# Mutating an antibody Fv against a helix-hairpin-helix protein

The target is the helix-hairpin-helix DNA-binding motif class 1 domain-containing protein from Psychrosphaera haliotis.

Target sequence: MKSSVQNTKLDVNAATAEQLVSIKGIGPSKAAAIIKYRNEIGGFTSIEELVEVKGIGQKALANLKLFLKV

Starting Fv, with heavy (HC) and light (LC) chains each numbered sequentially: VH: EVQLVESGGALVQPGRSLRLSCAASGFTFSSSAMHWVRQAPGKGLEWVSGIGRKGTYQGYADSVKGRFTISRDNAKNSLYLQVNSLRAEDTALYYCVKVEVERRGGERITFPFAYWGQGTLVTVSS VL: DIVMTQFPLSLPVTPGEPASISCRSSQSLRFSDGENSLDWYLQKPGQSPQLLIYLVSNRASGVPDRFSGSGSGTDFTLKISRVEAEDVGVYYCMQNLYGITFGQGTRLEIK

Modelled complex:
Amino acid sequence: MKSSVQNTKLDVNAATAEQLVSIKGIGPSKAAAIIKYRNEIGGFTSIEELVEVKGIGQKALANLKLFLKV
Amino acid sequence: EVQLVESGGALVQPGRSLRLSCAASGFTFSSSAMHWVRQAPGKGLEWVSGIGRKGTYQGYADSVKGRFTISRDNAKNSLYLQVNSLRAEDTALYYCVKVEVERRGGERITFPFAYWGQGTLVTVSS
Amino acid sequence: DIVMTQFPLSLPVTPGEPASISCRSSQSLRFSDGENSLDWYLQKPGQSPQLLIYLVSNRASGVPDRFSGSGSGTDFTLKISRVEAEDVGVYYCMQNLYGITFGQGTRLEIK
Repeated sequence: MKSSVQNTKLDVNAATAEQLVSIKGIGPSKAAAIIKYRNEIGGFTSIEELVEVKGIGQKALANLKLFLKV
Repeated sequence: EVQLVESGGALVQPGRSLRLSCAASGFTFSSSAMHWVRQAPGKGLEWVSGIGRKGTYQGYADSVKGRFTISRDNAKNSLYLQVNSLRAEDTALYYCVKVEVERRGGERITFPFAYWGQGTLVTVSS
Repeated sequence: DIVMTQFPLSLPVTPGEPASISCRSSQSLRFSDGENSLDWYLQKPGQSPQLLIYLVSNRASGVPDRFSGSGSGTDFTLKISRVEAEDVGVYYCMQNLYGITFGQGTRLEIK
């Protein structure tokens, strides 16, 4: 059983905290950090920019790319 | 030198619309998030709206949602605020504000309201 | 929504004496990394606001040593060790952890 792949990614610039925490590896603290960064910088310009969020490194980024898009 | 010059403020009747503009120079406009902050005469500061570097991420204060639209034209180094259905409580000096990001020791520091223009006055009076 | 409350709202000070301005938030501004998202701005008469202190205690470029900030959680303080005539204006605290909210302002004036 396969789900649709290309249209299931969550837009990191539009996502709510609740939507973000639904992603494995994103708890409330990391969701808050993503939203804080987004508000301060004025959104993400690429998915790779997620490493600029405190608590997100290259290893976490590799996983998050599977679920998030810009 | 960062320069932010607002224009478009006027005296208008309630229910009318205005388009506020901010001409930016002295920095790479497309690399900075921007805000509008307003100040009613004799009153404090109120954040109105913010916009991301590409213009696709936008935020609004509850008091202006549905009436105000922020936009930017990166080719013209310009920030805009369309202010519709104006009310007496929208009377204020409207500031264009630039976000600044600095790197220090590999750490990024963000200053949300680093540079401010002189403001453009909107007066809503019957 | 978060409320930022400043006190006093009016602060007359004799030149050369210290001044203290308090800012209280309705919710903790302490982020998960321990950092508190609280800045201070000064609006001098007839001028646009300017950044004084960022992230509680860090002076912005060009801000004199007589300005200092402290606090955490919900209670924050801006201190001026020795008030000078150029310090006259309205001081605002601002939080940007939960949206963006300014305090009502504290008007500092020379008496």

All structures and outcomes here are computed predictions, not laboratory measurements.

## Round 1: HC position 108

Mutating HC arginine 108 to aspartate ranks worse than the starting design, which is kept. In CDR-H3, the arginine lies against target Tyr37 and holds target Glu52 by a salt bridge and a hydrogen bond to its backbone. The variant has no reliable pose, plausibly because aspartate repels that glutamate.

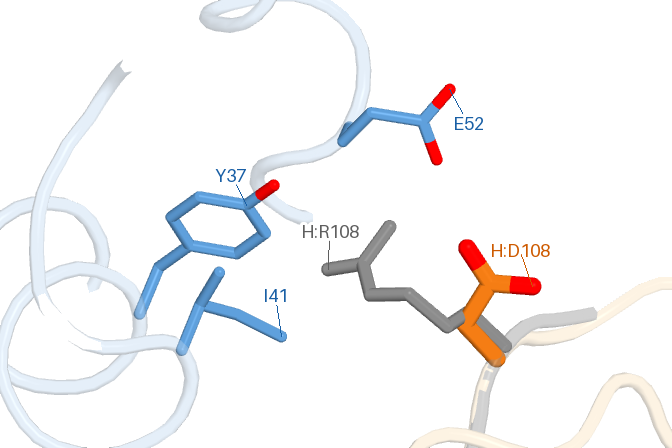
HC arginine 108 (gray) to aspartate (orange), overlaid on the earlier pose, with target Tyr37, Ile41 and Glu52 (blue). These views use one predicted model apiece and draw its polar contacts as dashes; the discussion ignores those that don't recur across predictions.

## Round 2: HC positions 52 and 53

Together, HC glycine 52 to histidine and HC arginine 53 to tyrosine come out ahead in the prediction, giving the best design so far. In CDR-H2, Gly52 only grazes target Gly42. His52 instead packs against target Ile41, Thr45 and Glu49, hydrogen-bonds to Glu49, and pairs backbones with Ile41.

Tyr53 trades the arginine's bonds to target Gly42, Gly43 and Glu49 for packing on Ile41. The pose shifts, HC His35 bonds to the backbone of target Glu40, and HC Glu107 pairs with target Lys54. This round cannot divide the credit between the mutations.

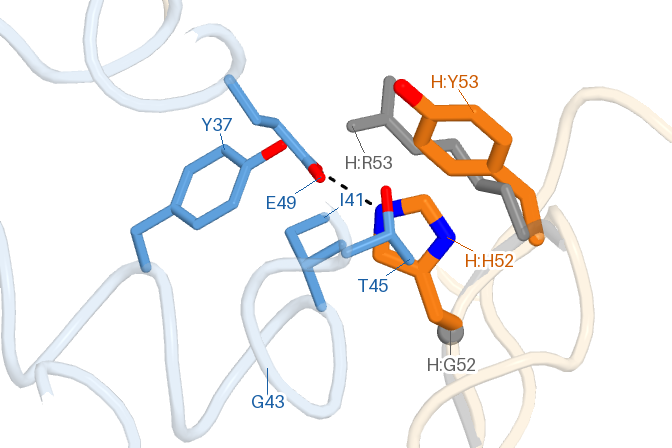
HC glycine 52 to histidine and arginine 53 to tyrosine in the new pose, with target Ile41, Thr45 and Glu49.

## Round 3: HC position 52

HC histidine 52 to tyrosine ranks far worse than the best design so far. No dependable pose remains. The longer ring probably cannot reproduce histidine's fit and its hydrogen bond to target Glu49.

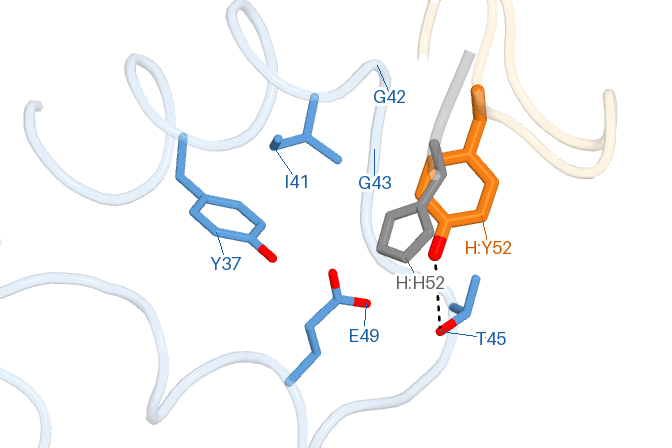
HC histidine 52 to tyrosine, with target Ile41, Thr45 and Glu49.

## Round 4: LC position 96

LC asparagine 96 to leucine is predicted to be harmless but no better, and is not kept. This CDR-L3 residue retains its backbone bond to target Asn39 and exchanges a hydrogen bond to Glu40 for packing on Lys36 and Glu40. That packing may offset the lost polar contacts, including LC Ser37's bond to target Lys36.

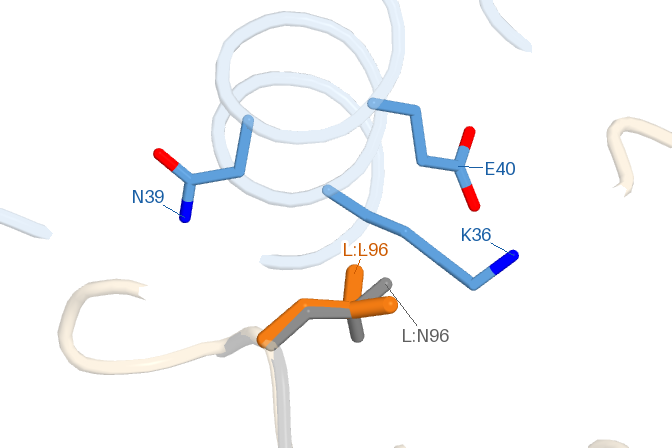
LC asparagine 96 to leucine, with target Lys36, Asn39 and Glu40.

## Round 5: HC position 52

Returning HC histidine 52 to glycine is computed to be highly unfavorable. Without the ring against target Ile41, Thr45 and Glu49, the pose becomes uncertain. HC Tyr53 is still present, so it cannot deliver the gain of round 2 alone.

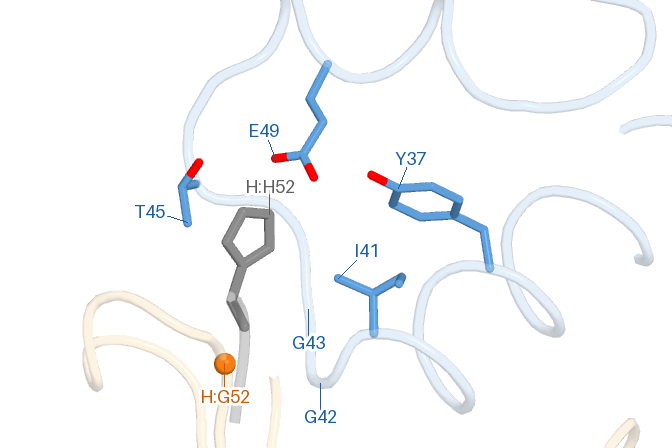
HC histidine 52 to glycine, with target Ile41, Thr45 and Glu49.

## Round 6: HC position 54

HC lysine 54 to serine leaves the ranking essentially unchanged, and lysine stays. Either residue only brushes target Thr45, suggesting that this CDR-H2 position needs neither length nor charge.

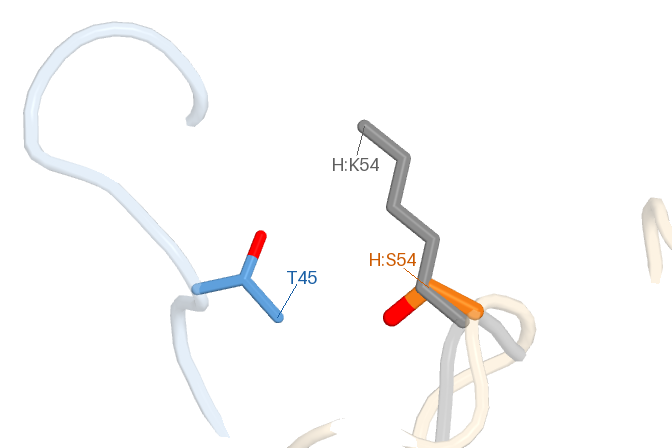
HC lysine 54 to serine, with target Thr45.

## Round 7: HC position 54

The prediction is similarly indifferent to HC lysine 54 to histidine, which is set aside. The ring packs against target Thr45 where lysine makes only glancing contact, but closer contact need not improve a design.

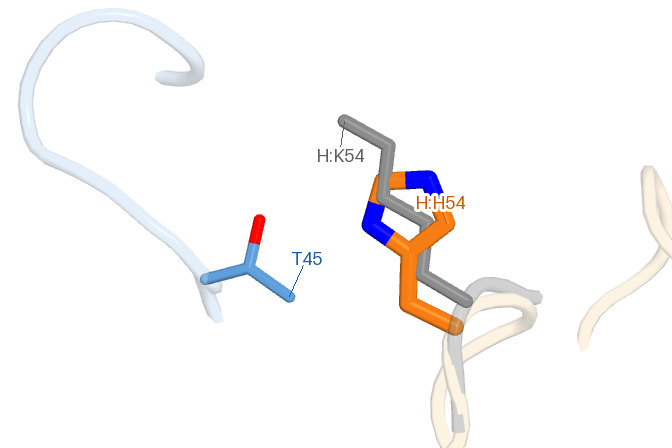
HC lysine 54 to histidine, with target Thr45.

## Round 8: LC position 31

LC phenylalanine 31 to tyrosine is predicted to be helpful and is carried forward. In the preceding model, this CDR-L1 phenylalanine rests on target Ala17, Val21 and Pro28. Tyrosine lies instead on the helix at Ala33 and Lys36. LC Leu97 also reaches target Lys36, while HC Tyr53 leaves target Ile41. The hydroxyl gains no evident hydrogen bond, so the benefit may come from reseating the ring.

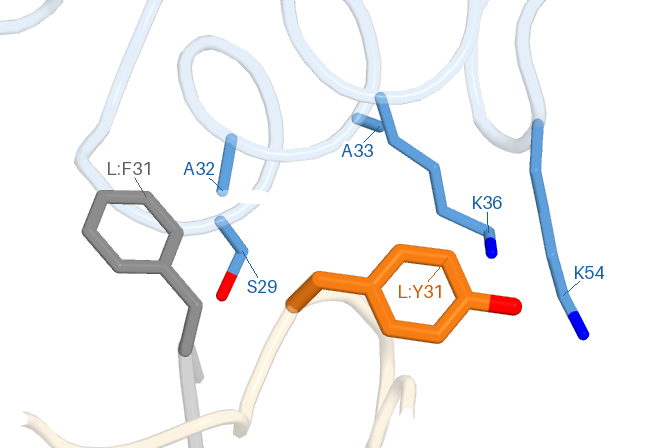
LC phenylalanine 31 to tyrosine in the new pose, with target Ala32, Ala33 and Lys36.

## Round 9: HC position 101

HC valine 101 to proline comes out far behind in the prediction. Valine hardly meets target Ile41, and proline makes no lasting contact. Elsewhere, HC Arg103 loses its salt bridge to target Glu52, and HC Thr110 and Pro112 stop packing on target Glu40. Proline's restricted backbone probably reshapes CDR-H3, and the loop's new contacts do not compensate.

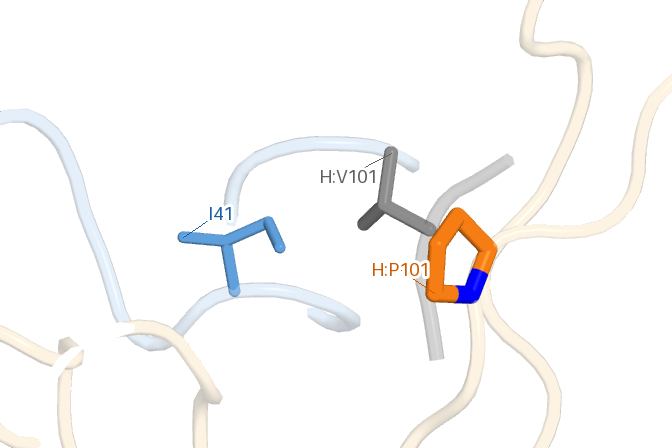
HC valine 101 to proline, with target Ile41.

## Round 10: LC position 30

LC arginine 30 to lysine is computed to be neutral and is not adopted. Arginine only skims target Ala32, and lysine has no steady partner, so little seems to be at stake.

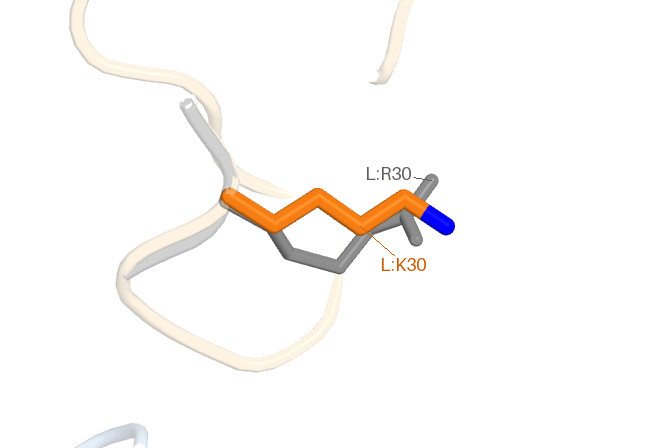
LC arginine 30 to lysine, with no target residue close enough to draw.

## Round 11: LC position 37

LC serine 37 to lysine is predicted to be very harmful. The small CDR-L1 serine packs against target Lys36 and hydrogen-bonds to it. Lysine would bring bulk and a like charge to that spot, which may explain why no convincing pose emerges.

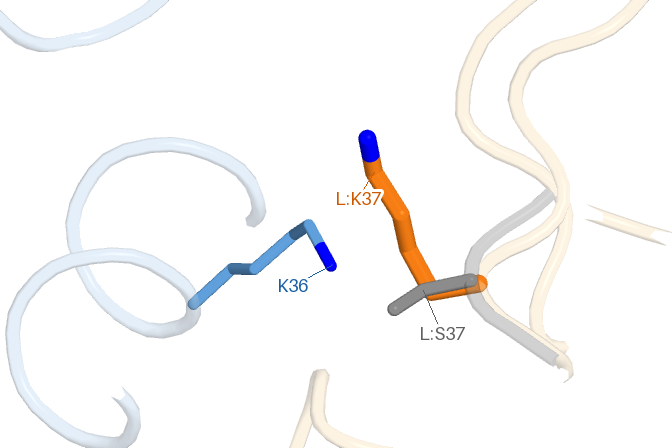
LC serine 37 to lysine, overlaid on the earlier pose, with target Lys36.

## Round 12: HC position 52 and LC position 31

Combining HC histidine 52 to phenylalanine with LC tyrosine 31 to threonine ranks far worse, and leaves no reliable pose. Phenylalanine cannot hydrogen-bond to target Glu49, and threonine lacks the ring that covers target Ala33 and Lys36. Either change, or both, could be responsible.

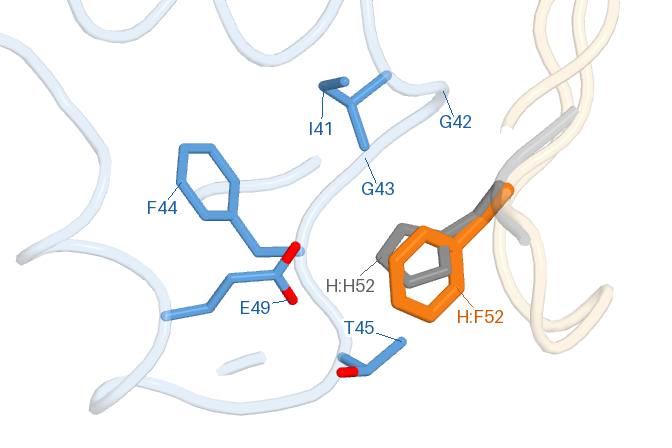
HC histidine 52 to phenylalanine, overlaid on the earlier pose, with target Ile41, Thr45 and Glu49.

## Round 13: HC position 57

With HC tyrosine 57 to asparagine, the design ranks better and becomes the best design so far. The CDR-H2 tyrosine packs against target Asn13, Phe44 and Thr45, whereas asparagine hydrogen-bonds to the backbone of Phe44. A compact amide appears to suit this loop's available backbone better than a large ring does.

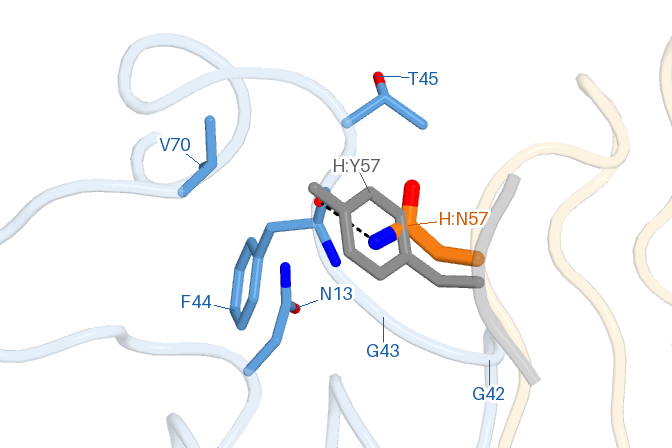
HC tyrosine 57 to asparagine, with target Asn13, Phe44 and Thr45.

## Round 14: HC position 108

In this newer background, HC arginine 108 to aspartate is computed to be strongly unfavorable. Arginine's packing on target Tyr37 and salt bridge to Glu52 give way to a negative charge beside Glu52. HC Arg103 loses its bridge to that glutamate too, consistent with repulsion disturbing the loop.

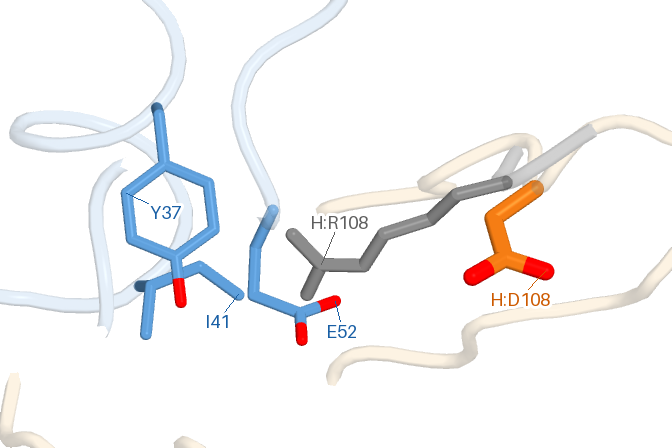
HC arginine 108 to aspartate, with target Tyr37, Ile41 and Glu52.

## Round 15: HC position 50

HC glycine 50 to tyrosine falls well behind in the prediction. Glycine scarcely contacts target Gly42, while tyrosine packs on Asn39 and Gly42. However, backbone bonds from HC His52 to target Ile41 and from HC Gln58 to target Gly42 disappear. The added bulk probably pries the backbones apart.

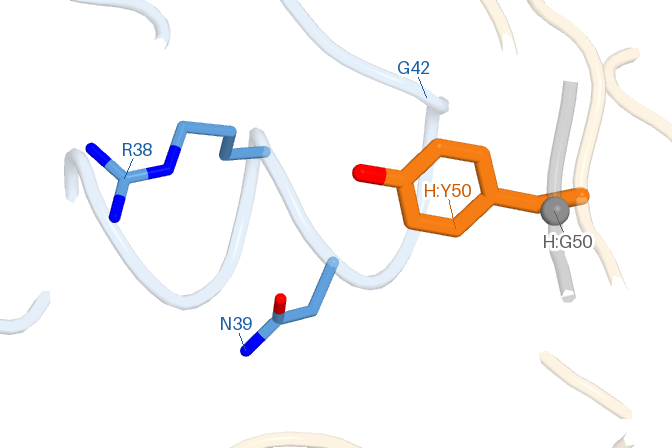
HC glycine 50 to tyrosine, with target Arg38, Asn39 and Gly42.

## Round 16: HC position 112

HC proline 112 to lysine ranks much worse. Proline packs against target Glu40, but lysine finds no stable contact despite its complementary charge. HC His35 and Thr110 also lose their packing on Glu40, although HC Arg108 gains a salt bridge there. Proline may help hold CDR-H3 in shape.

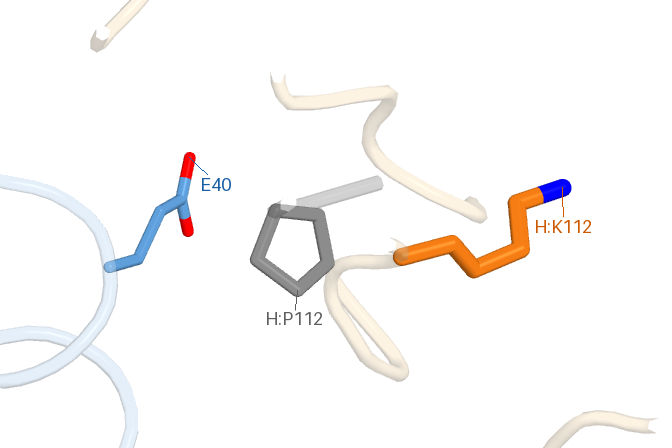
HC proline 112 to lysine, with target Glu40.

## Round 17: HC position 108

HC arginine 108 to glycine is predicted to be severely harmful. Glycine only grazes target Glu52 and Lys54, replacing neither the salt bridge nor the packing on Tyr37. HC Arg103 also releases target Glu52, and HC Asn57 releases target Phe44. Since glycine is uncharged, repulsion alone cannot explain the losses at this position: arginine itself seems to contribute.

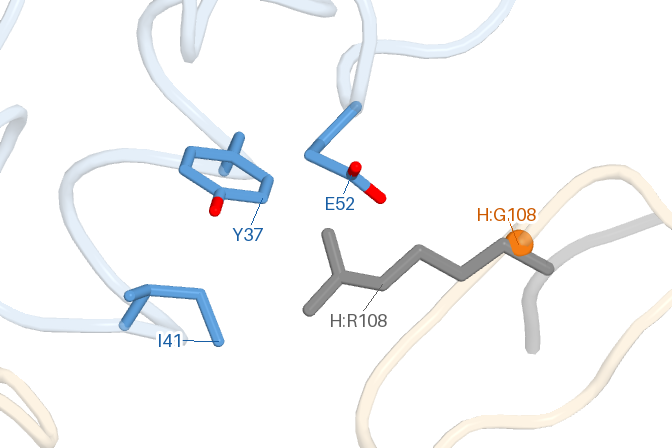
HC arginine 108 to glycine, with target Tyr37, Ile41 and Glu52.

## Round 18: HC position 111

HC phenylalanine 111 to alanine ranks about level and is not retained. Phenylalanine has no consistent target contact, while alanine packs on target Glu40 and bonds to it through its own backbone. HC Arg108 switches its salt bridge from target Glu52 to Glu40, and HC Thr110 and Pro112 lose their packing there. The gains and losses appear to cancel.

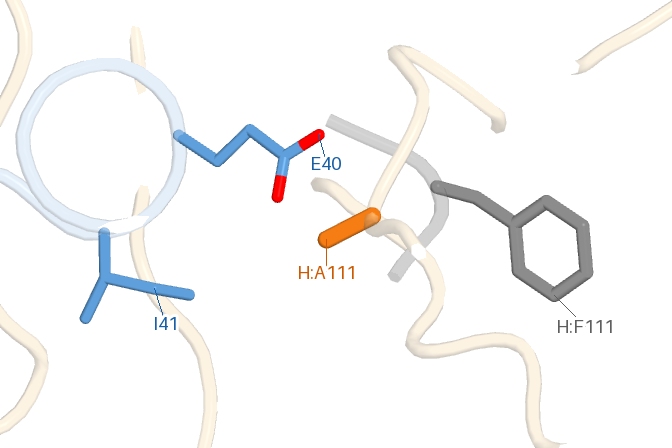
HC phenylalanine 111 to alanine, with target Glu40 and Ile41.

## What this target wants

The overall best is the round 13 design, carrying HC His52, Tyr53 and Asn57 and LC Tyr31. It ranks far better than the start, and its interface is predicted with confidence.

Final sequence: VH: EVQLVESGGALVQPGRSLRLSCAASGFTFSSSAMHWVRQAPGKGLEWVSGIHYKGTNQGYADSVKGRFTISRDNAKNSLYLQVNSLRAEDTALYYCVKVEVERRGGERITFPFAYWGQGTLVTVSS VL: DIVMTQFPLSLPVTPGEPASISCRSSQSLRYSDGENSLDWYLQKPGQSPQLLIYLVSNRASGVPDRFSGSGSGTDFTLKISRVEAEDVGVYYCMQNLYGITFGQGTRLEIK

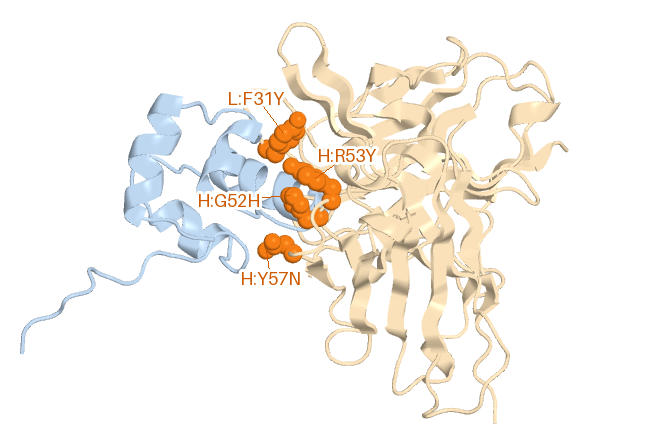
The final complex, with the target pale blue, the binder pale orange and side chains that differ from the start as orange spheres.

Along target Ile41 to Glu49, the predictions favor close backbone pairing and well-fitted polar side chains: histidine at HC 52 to pack and bond to Glu49, asparagine at HC 57 for the Phe44 backbone, and glycine at HC 50 to leave room.

Near target Tyr37 and Glu52, they favor arginine at HC 108, accompanied by HC Arg103, with HC Pro112 against target Glu40. On the helix bearing target Ala32, Ala33 and Lys36, they favor tyrosine at LC 31 and a small polar residue at LC 37. Target Lys54 pairs with HC Glu107 and LC Glu35, though neither is tested by mutation. HC 54 and 111 and LC 30 and 96 tolerate the substitutions tried.

The predictions argue against like charges beside target Glu52 or Lys36, bulk at HC 50, proline at HC 101, and replacing HC His52, Arg108 or Pro112.